A minibinder against a TfoX/Sxy family protein

The site on this TfoX/Sxy family protein from Paracoccaceae mixes two kinds of chemistry. Leucine, phenylalanine and tyrosine side chains lie among several arginines, so a binder has to cover a greasy surface while accommodating the positive charges around it. The starting design is a helical minibinder of 94 residues.

Target sequence, possibly one domain of the protein: MARAQPTEFVMHMLEALEPLGPITVTRLFGGWSMRLDGVQFGVVLGDTFYLCTDEAMRADLAAEGSVPFSYTRRKSGREVVIHRFYSLPEACLDDPDLALDWAQRAVDANRHRV

Starting binder sequence: SMKKELIEIIKELFEQNGMEDSIFLLEYYLDQLPTALSIVESLWDVFDNVPKDSELFKKFKKLAIERTEEALKEEKNKEIKKFFKEFLKKLKNN

Backbone model:
Amino acid sequence: MARAQPTEFVMHMLEALEPLGPITVTRLFGGWSMRLDGVQFGVVLGDTFYLCTDEAMRADLAAEGSVPFSYTRRKSGREVVIHRFYSLPEACLDDPDLALDWAQRAVDANRHRV
Amino acid sequence: SMKKELIEIIKELFEQNGMEDSIFLLEYYLDQLPTALSIVESLWDVFDNVPKDSELFKKFKKLAIERTEEALKEEKNKEIKKFFKEFLKKLKNN
Repeated sequence: MARAQPTEFVMHMLEALEPLGPITVTRLFGGWSMRLDGVQFGVVLGDTFYLCTDEAMRADLAAEGSVPFSYTRRKSGREVVIHRFYSLPEACLDDPDLALDWAQRAVDANRHRV
Repeated sequence: SMKKELIEIIKELFEQNGMEDSIFLLEYYLDQLPTALSIVESLWDVFDNVPKDSELFKKFKKLAIERTEEALKEEKNKEIKKFFKEFLKKLKNN
């Protein structure tokens, strides 16, 4: 993925995912939320798009080389790993249909959360 | 005011089906703030603006207590320590 400001990268992701339907983007703490029909299926943190995952998705994404979002706490130096957010597989860079398939799966996984 | 936008974002996040996502995103946001005082002030703003009778608030309270206690351990300024202690009392009484 090319490096860009979050707004430029977010617009790029919106264009790539446009066939999913009308995506709503809102600014969040330190990033951007992407929702379809009110369902948050992805977040942009830094320069990376992350899928919002259920347990079944995580194993499949890890098999494709995706990693969970993580950061180092400034105070303690401790690593924090957020298994809820997995990076979009690199294969999606050259395969827009694959990106849409993963994104749709994320939407479906989150549609029934309460 | 500048804090109104943050409060509206927090309310929207707490009302979404991704309740744990809201706590994870808040935690990441707090880590980006420059000072312990700003962290605790942001947590207090959240506390004042979210419903207290929810499972989401219980998760928020756990995070808020942890971060405020962490801030208190390292704070040297007596007035700021008093501010942190006051917030801890509010959290533990709710």

Every structure here, and every gain, loss or tie, is estimated by computation rather than measured.

At the outset, the binder's second helix makes most of the contacts, running from the target's Arg84 and Arg113 past its Leu28 and Phe29 to its Tyr71 and Arg73. The first and fourth helices add contacts on the flanks. Each variant is made from, and compared with, the best design so far, called the parent.

1. The binder takes tryptophan in place of Ile9, a first-helix residue that rests against the target's Leu28. The variant is about as good a predicted binder as the parent, and the swap is not kept. Trp9 reaches the target's Phe29 as well as Leu28, and elsewhere the backbone of binder Leu33 gains a hydrogen bond to target Arg74. There seems to be room for a large ring here, but little reward for it.

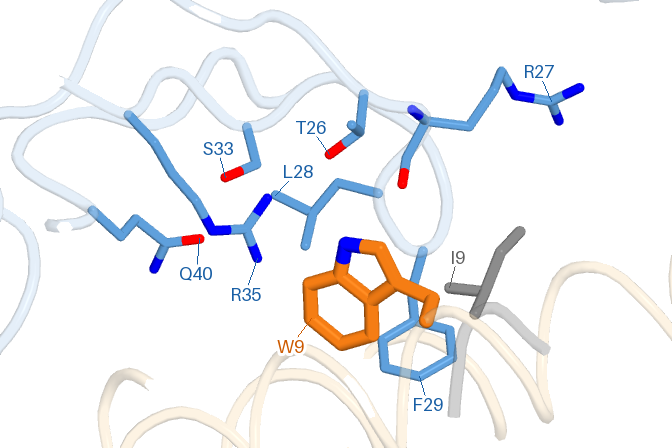
Tryptophan in place of binder Ile9 near target Leu28, Phe29 and Arg35, with the old side chain gray, the new one orange and the target's residues blue. Each close-up shows one of several predicted models, with close polar atoms joined by dashes; some don't hold up in repeat predictions, and the text doesn't count them.

2. Next comes methionine in place of Phe24, whose ring on the binder's second helix lies against the target's Ile82 and Arg84. Predicted binding is essentially unchanged, and the parent stays. Met24 holds on to Ile82 but not Arg84, and binder Asp21 loses touch with target Phe85. New hydrogen bonds run from the backbones of binder Tyr28 and Leu33 to target Tyr71 and Arg74, respectively, and may offset those losses.

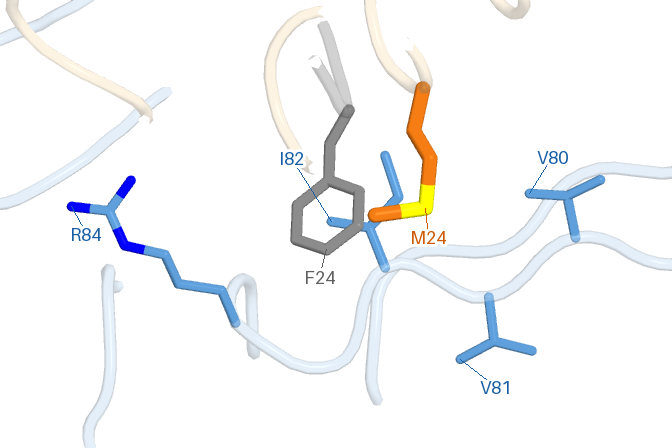
Methionine in place of binder Phe24, with target Val80, Ile82 and Arg84.

3. The same position receives proline in place of Phe24, again removing the ring that meets target Ile82 and Arg84. This too is neither a better nor a poorer predicted binder, and it is set aside. Pro24 touches only Ile82, which binder Asp21 and Leu25 now also reach, while Asp21 leaves target Phe85. Proline usually disrupts a helix, but may be tolerated this near the start of one. With the methionine result, this suggests that position 24 needs no aromatic ring.

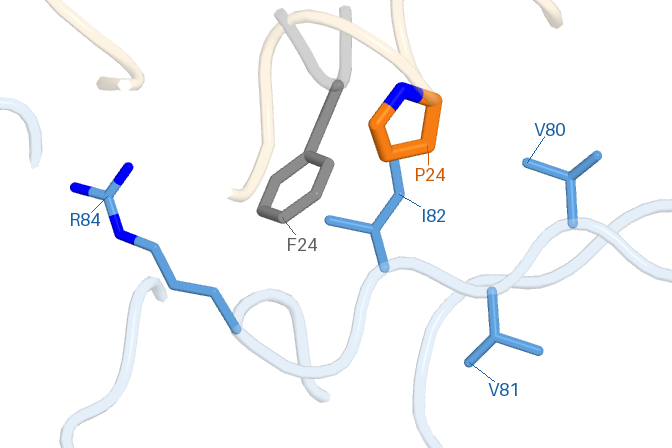
Proline in place of binder Phe24, with target Val80, Ile82 and Arg84.

4. Two second-helix swaps come together: isoleucine in place of Leu25 and asparagine in place of Tyr28. Binder Leu25 sits among the target's Leu28, Phe29, Leu45 and Phe85, while binder Tyr28 lies on the target's Phe69 and Tyr71. The result is a far poorer predicted binder and is dropped. It has no reliable pose from which to read contacts. Asparagine probably cannot cover the aromatic pair, and isoleucine's branching near the backbone may fit badly, but the two effects cannot be separated.

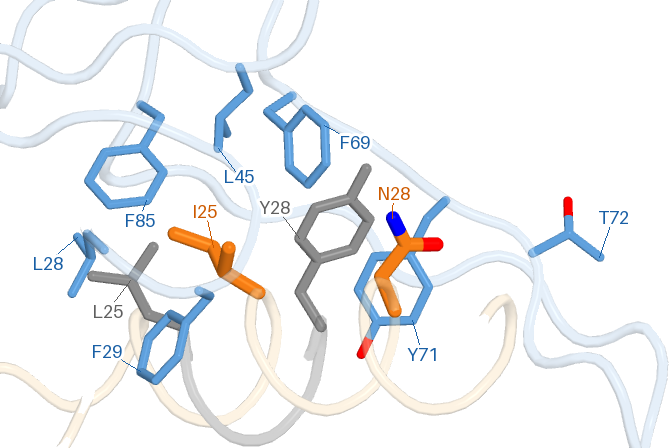
Isoleucine in place of binder Leu25 and asparagine in place of Tyr28, with target Leu28, Phe29, Phe69, Tyr71 and Phe85.

5. On the binder's fourth helix, the swap is tyrosine in place of Arg67, whose positive charge lies close to that of target Arg73. The variant is a poorer predicted binder, so Arg67 remains. The model no longer settles on a clear placement. Removing a repulsion would ordinarily help, and the parent's contacts do not explain the loss.

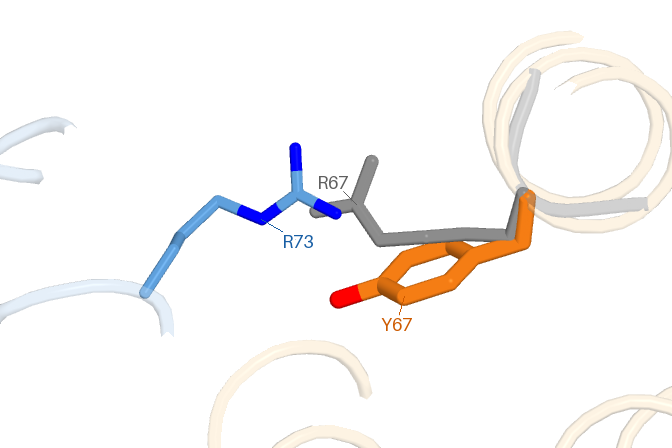
Tyrosine in place of binder Arg67 near target Arg73, with the variant laid onto the parent's pose.

6. This variant has tyrosine in place of Asp31 and tryptophan in place of Arg67. Binder Asp31, late in the second helix, touches target Tyr71 and Arg73 and hydrogen-bonds to the backbone of target Arg74; binder Arg67 is the like charge beside Arg73. As a predicted binder it is level with the parent, which is retained. The pose shifts, with Tyr31 preserving the aspartate's contacts and engaging Arg74 further, while Trp67 only grazes Arg73. Binder Glu5, Phe24 and Glu27 gain contacts with target Arg27, Val80 and Tyr71, respectively. However, binder Glu70 loses its salt bridge to Arg73, and binder Asp21 and Phe24 slip off target Phe85 and Arg84. The gains and losses appear to cancel.

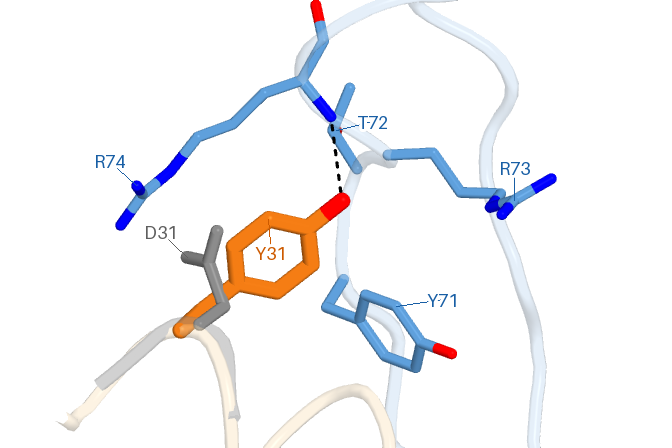
Tyrosine in place of binder Asp31, with target Tyr71, Arg73 and Arg74 and the parent laid onto the new pose.

7. The binder now carries lysine in place of Gly18 and tryptophan in place of Asp31. Gly18 is a loop residue with no lasting target contact, whereas Asp31 meets the target's Tyr71, Arg73 and Arg74. A far poorer predicted binder results, and neither swap is kept. No dependable pose emerges. The turn between the first two helices may need glycine's backbone freedom, or tryptophan may be too bulky at a position that has accommodated tyrosine.

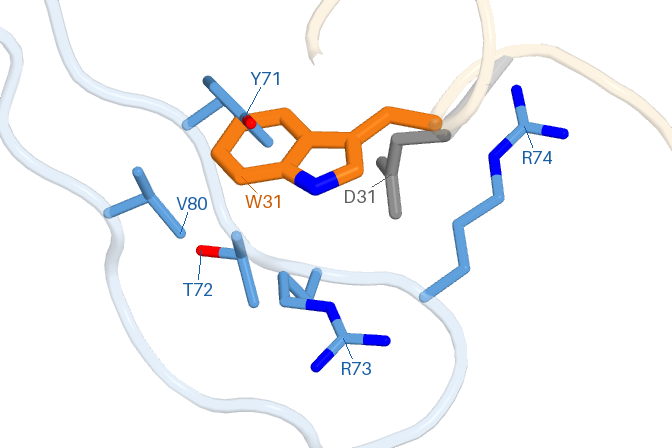
Tryptophan in place of binder Asp31, with target Tyr71, Arg73 and Arg74 and the variant laid onto the parent's pose.

8. Here the swaps are phenylalanine in place of Leu25 and glycine in place of Tyr28, changing the binder residues that face the target's Leu28–Phe85 patch and its Phe69–Tyr71 pair. The variant is a much poorer predicted binder and is discarded. Its placement on the target is uncertain. Glycine removes the ring at position 28 and tends to weaken a helix, which could account for the loss without help from Phe25, though a rigid ring might also crowd that patch.

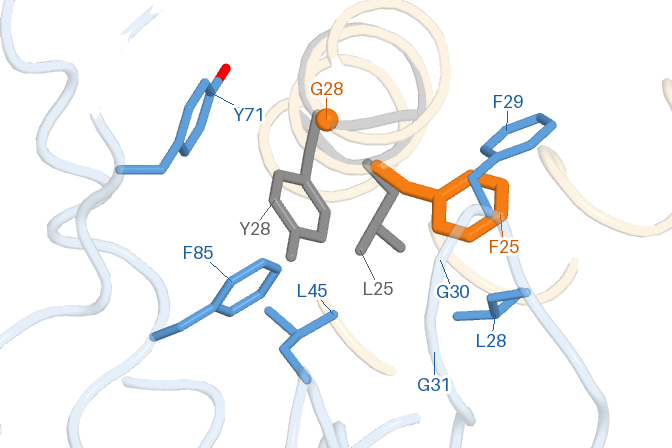
Phenylalanine in place of binder Leu25 and glycine in place of Tyr28, with target Leu28, Phe29, Tyr71 and Phe85 and the variant laid onto the parent's pose.

9. Both flanks change, with leucine in place of Ile9 and arginine in place of Glu74. Binder Ile9 touches target Leu28, and binder Glu74, on the fourth helix, lies against target Lys75 in a salt bridge. The pair gives a poorer predicted binder and is not carried forward. No trustworthy pose is found. Turning an attraction to Lys75 into a repulsion is the likelier cause, since position 9 tolerates even tryptophan, but neither swap is tested alone.

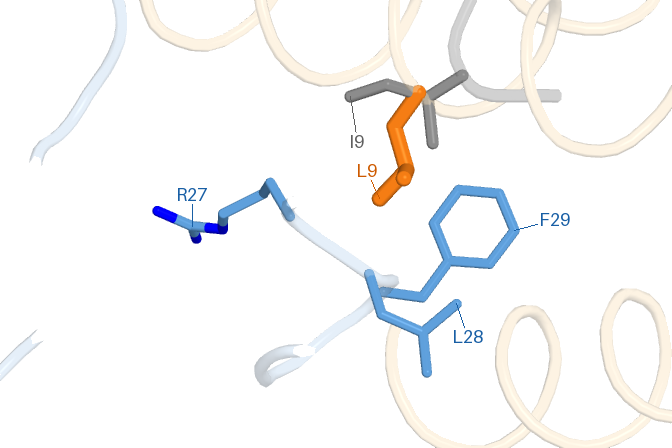
Leucine in place of binder Ile9, with target Arg27, Leu28 and Phe29.

10. The first helix takes glutamate in place of Gln16, which only brushes the target's Arg35 and Gln40. This makes a poorer predicted binder, and the glutamine stays. The pose becomes uncertain, and the known contacts offer no explanation, since an acid near Arg35 looks favorable. One possibility is repulsion from binder Glu12, a helical turn away and already paired with that arginine.

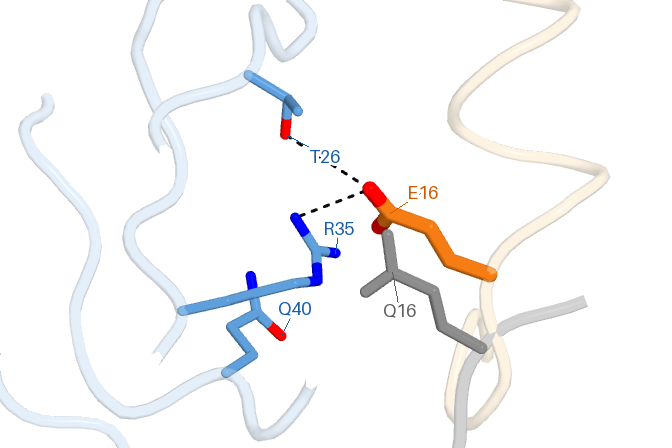
Glutamate in place of binder Gln16, with target Thr26, Arg35 and Gln40.

11. The swaps are tyrosine in place of Asp21 and phenylalanine in place of Tyr28. Binder Asp21, early in the second helix, forms salt bridges with target Arg84 and Arg113, hydrogen-bonds to Gln40 and touches Phe85; binder Tyr28 covers target Phe69 and Tyr71. The variant is a poorer predicted binder than the parent, which stands. No convincing pose is available. Position 28 loses only a hydroxyl, so suspicion falls mainly on the missing charge between the arginines, although the pairing leaves this unproven.

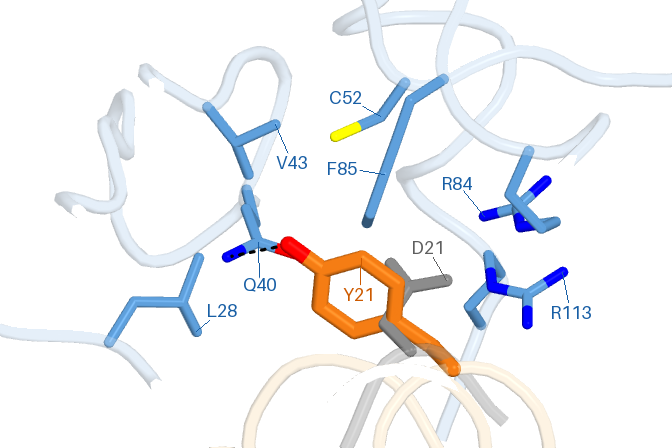
Tyrosine in place of binder Asp21, with target Gln40, Arg84, Phe85 and Arg113.

12. This variant combines aspartate in place of Glu12 with arginine in place of Leu25. Binder Glu12 pairs with target Arg35, and binder Leu25 fills the patch of target Leu28, Phe29, Leu45 and Phe85. It is a comparable predicted binder, and the parent is kept. In a shifted pose, the shorter Asp12 has no steady partner. Arg25 lies along Leu28 and Phe29 and hydrogen-bonds to the backbone of target Arg27, though its charge approaches Arg35. Binder Glu20 gains a salt bridge to target Arg113, while binder Phe24 and Asp31 rearrange their contacts and Asp21 leaves Phe85. Arginine's long, flexible stem probably stands in for part of the leucine while letting its charged tip escape the patch.

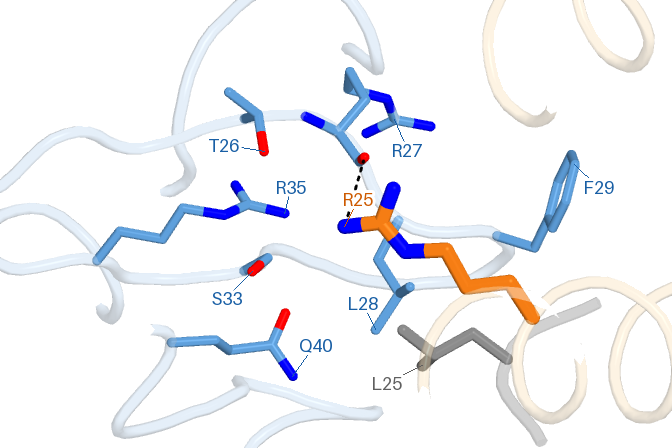
Arginine in place of binder Leu25, with target Arg27, Leu28, Phe29 and Arg35.

13. The binder receives glutamate in place of Gly18, in the loop without steady target contact, and leucine in place of Tyr28, the ring on target Phe69 and Tyr71. It is a far poorer predicted binder, and both swaps are dropped. The model cannot place it with confidence. Leucine keeps the hydrophobic character but loses the flat aromatic face, which may matter here. Yet both variants that replace Gly18 also fare very badly, so strain in the loop remains an alternative.

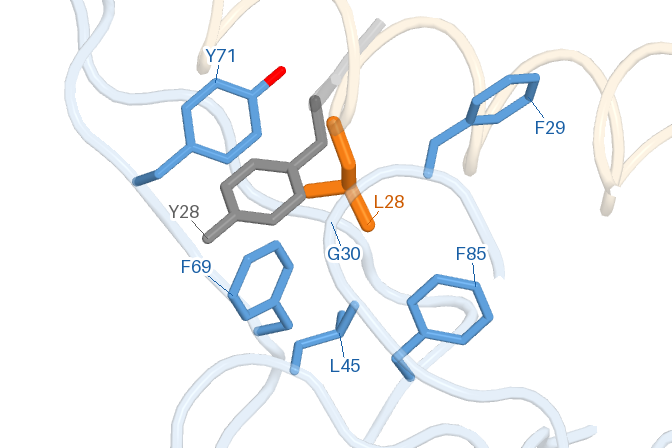
Leucine in place of binder Tyr28, with target Phe69, Tyr71 and Phe85 and the variant laid onto the parent's pose.

14. On the binder's third helix, the swap is lysine in place of Leu37, which has no persistent contact with the target. The variant is a better predicted binder and becomes the parent. Lys37 makes no steady contact either, and the changes appear elsewhere. Binder Glu20 pairs with target Arg113, while binder Glu12 loses its bridge to target Arg35. Binder Asp31 gains a hydrogen bond to target Tyr71 and now meets the backbone of target Arg74 through its own backbone. The benefit seems indirect, perhaps because lysine suits an exposed position better, but the contacts do not establish a cause.

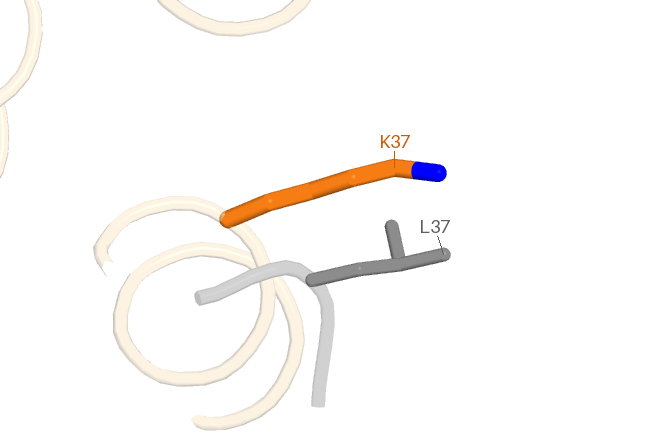
Lysine in place of binder Leu37, with no target residue close enough to be drawn.

15. With Lys37 carried forward, the fifth helix takes serine in place of Glu79, which has no regular target partner in this parent. The variant is no better or poorer a predicted binder, so the glutamate is retained. Ser79 also stays clear of the target, which probably explains the lack of effect.

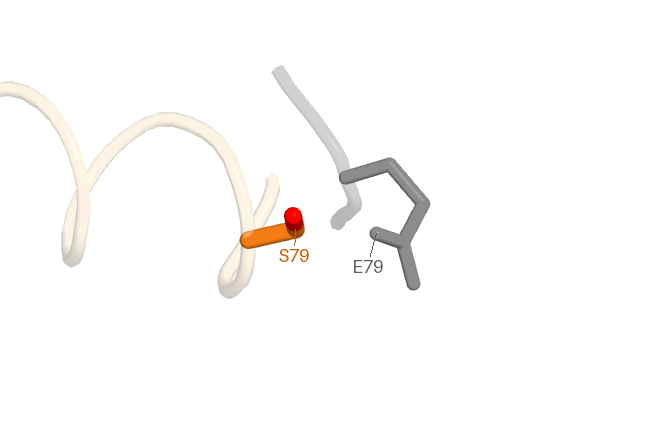
Serine in place of binder Glu79, with no target residue close enough to be drawn.

16. Neighbors on the second helix change together: methionine in place of Leu25 and phenylalanine in place of Leu26. In this parent, binder Leu25 touches target Leu28, Leu45 and Phe85, and binder Leu26 touches target Phe29. The result is a far better predicted binder, and it takes over as parent. The pose shifts, and Met25 gives up Leu45 but reaches target Phe29 and Val43 alongside Leu28 and Phe85. Phe26 lies against Phe29, where binder Phe14 takes over from Leu6 and Leu13. Binder Tyr29 gains contact with target Gly30, Asp31 regains its earlier hydrogen bond to the Arg74 backbone, and Asp21 loses its bond to target Gln40. Unbranched methionine plausibly follows the patch more closely while aromatic rings gather around Phe29, though this variant cannot divide the credit.

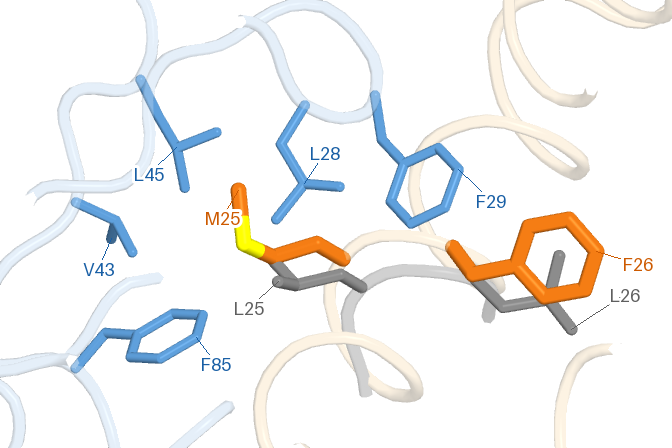
Methionine in place of binder Leu25 and phenylalanine in place of Leu26, with target Leu28, Phe29, Val43, Leu45 and Phe85.

17. The swaps are leucine in place of Met25 and serine in place of Glu79, with Phe26 retained. Binder Met25 touches target Leu28, Phe29, Val43 and Phe85, and in this parent binder Glu79 hydrogen-bonds to the backbone of target Met1. The variant is a much poorer predicted binder, and the parent stays. The pose moves, Leu25 returns to Leu45 at the expense of Phe29 and Val43, and Ser79 has no steady contact. Binder Phe14 and Tyr29 lose target Phe29 and Gly30, respectively, while binder Ile9 meets Phe29 and Asp31 reverts to its previous hydrogen bonds. This suggests that Met25 supports the improved arrangement. The serine cannot be dismissed, however, because its neutral result in variant 15 comes from a parent in which Glu79 makes no steady contact.

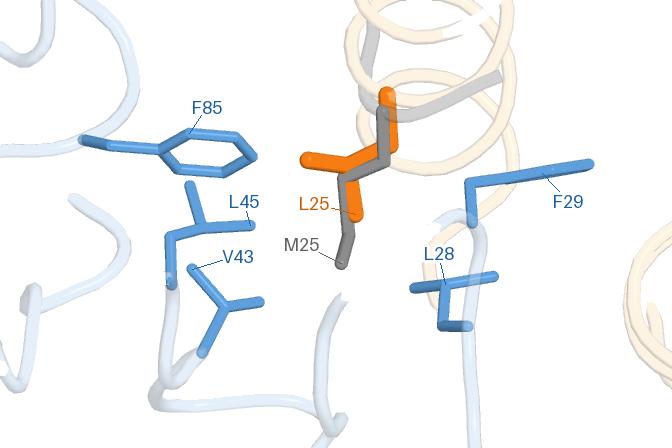
Leucine in place of binder Met25, with target Leu28, Phe29, Val43, Leu45 and Phe85.

The best design overall is variant 16, which carries Met25, Phe26 and Lys37. It is a far better predicted binder than the starting design, and its interface is modelled with confidence.

Final binder sequence: SMKKELIEIIKELFEQNGMEDSIFMFEYYLDQLPTAKSIVESLWDVFDNVPKDSELFKKFKKLAIERTEEALKEEKNKEIKKFFKEFLKKLKNN

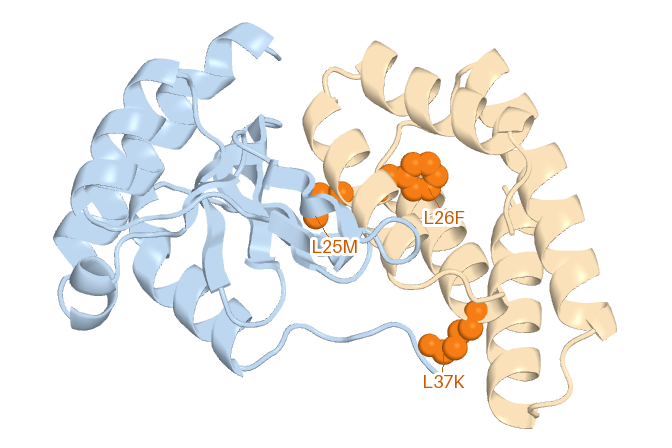
The whole final complex, with the target pale blue, the binder pale orange and the side chains that differ from the start as orange spheres.

In this model the binder's third helix also engages the target. Binder Ser42, Asp45 and Val46 meet target Phe29, Asp45 and Asp48 form salt bridges with target Arg3, and Asn49 hydrogen-bonds to target Thr26 and the Arg27 backbone. Binder Lys37, Glu79 and Phe83 reach target Met1. Most of these positions are never varied, so their individual worth is unknown.

For this target, the predictions favor close hydrophobic packing around its Leu28 and Phe29. That means flexible methionine at binder position 25, reaching toward target Val43 and Phe85, together with phenylalanine at 26 and nearby rings at 14 and 29. They also favor keeping an aromatic residue at binder position 28 against target Phe69 and Tyr71, an acid at 21 between target Arg84 and Arg113, and glycine in the loop at 18, although each of these inferences rests on paired swaps. Binder position 31 suits a side chain that can hydrogen-bond near target Arg74, lysine is preferred over leucine at 37, and positions 9 and 24 appear permissive. The predictions discourage small or nonaromatic residues at 28, probably tryptophan at 31, and probably a positive charge facing target Lys75. They also warn against judging a swap by nearby charges alone, since both glutamate at binder position 16 and tyrosine alone at 67 look sensible on those grounds yet give poorer predicted binders.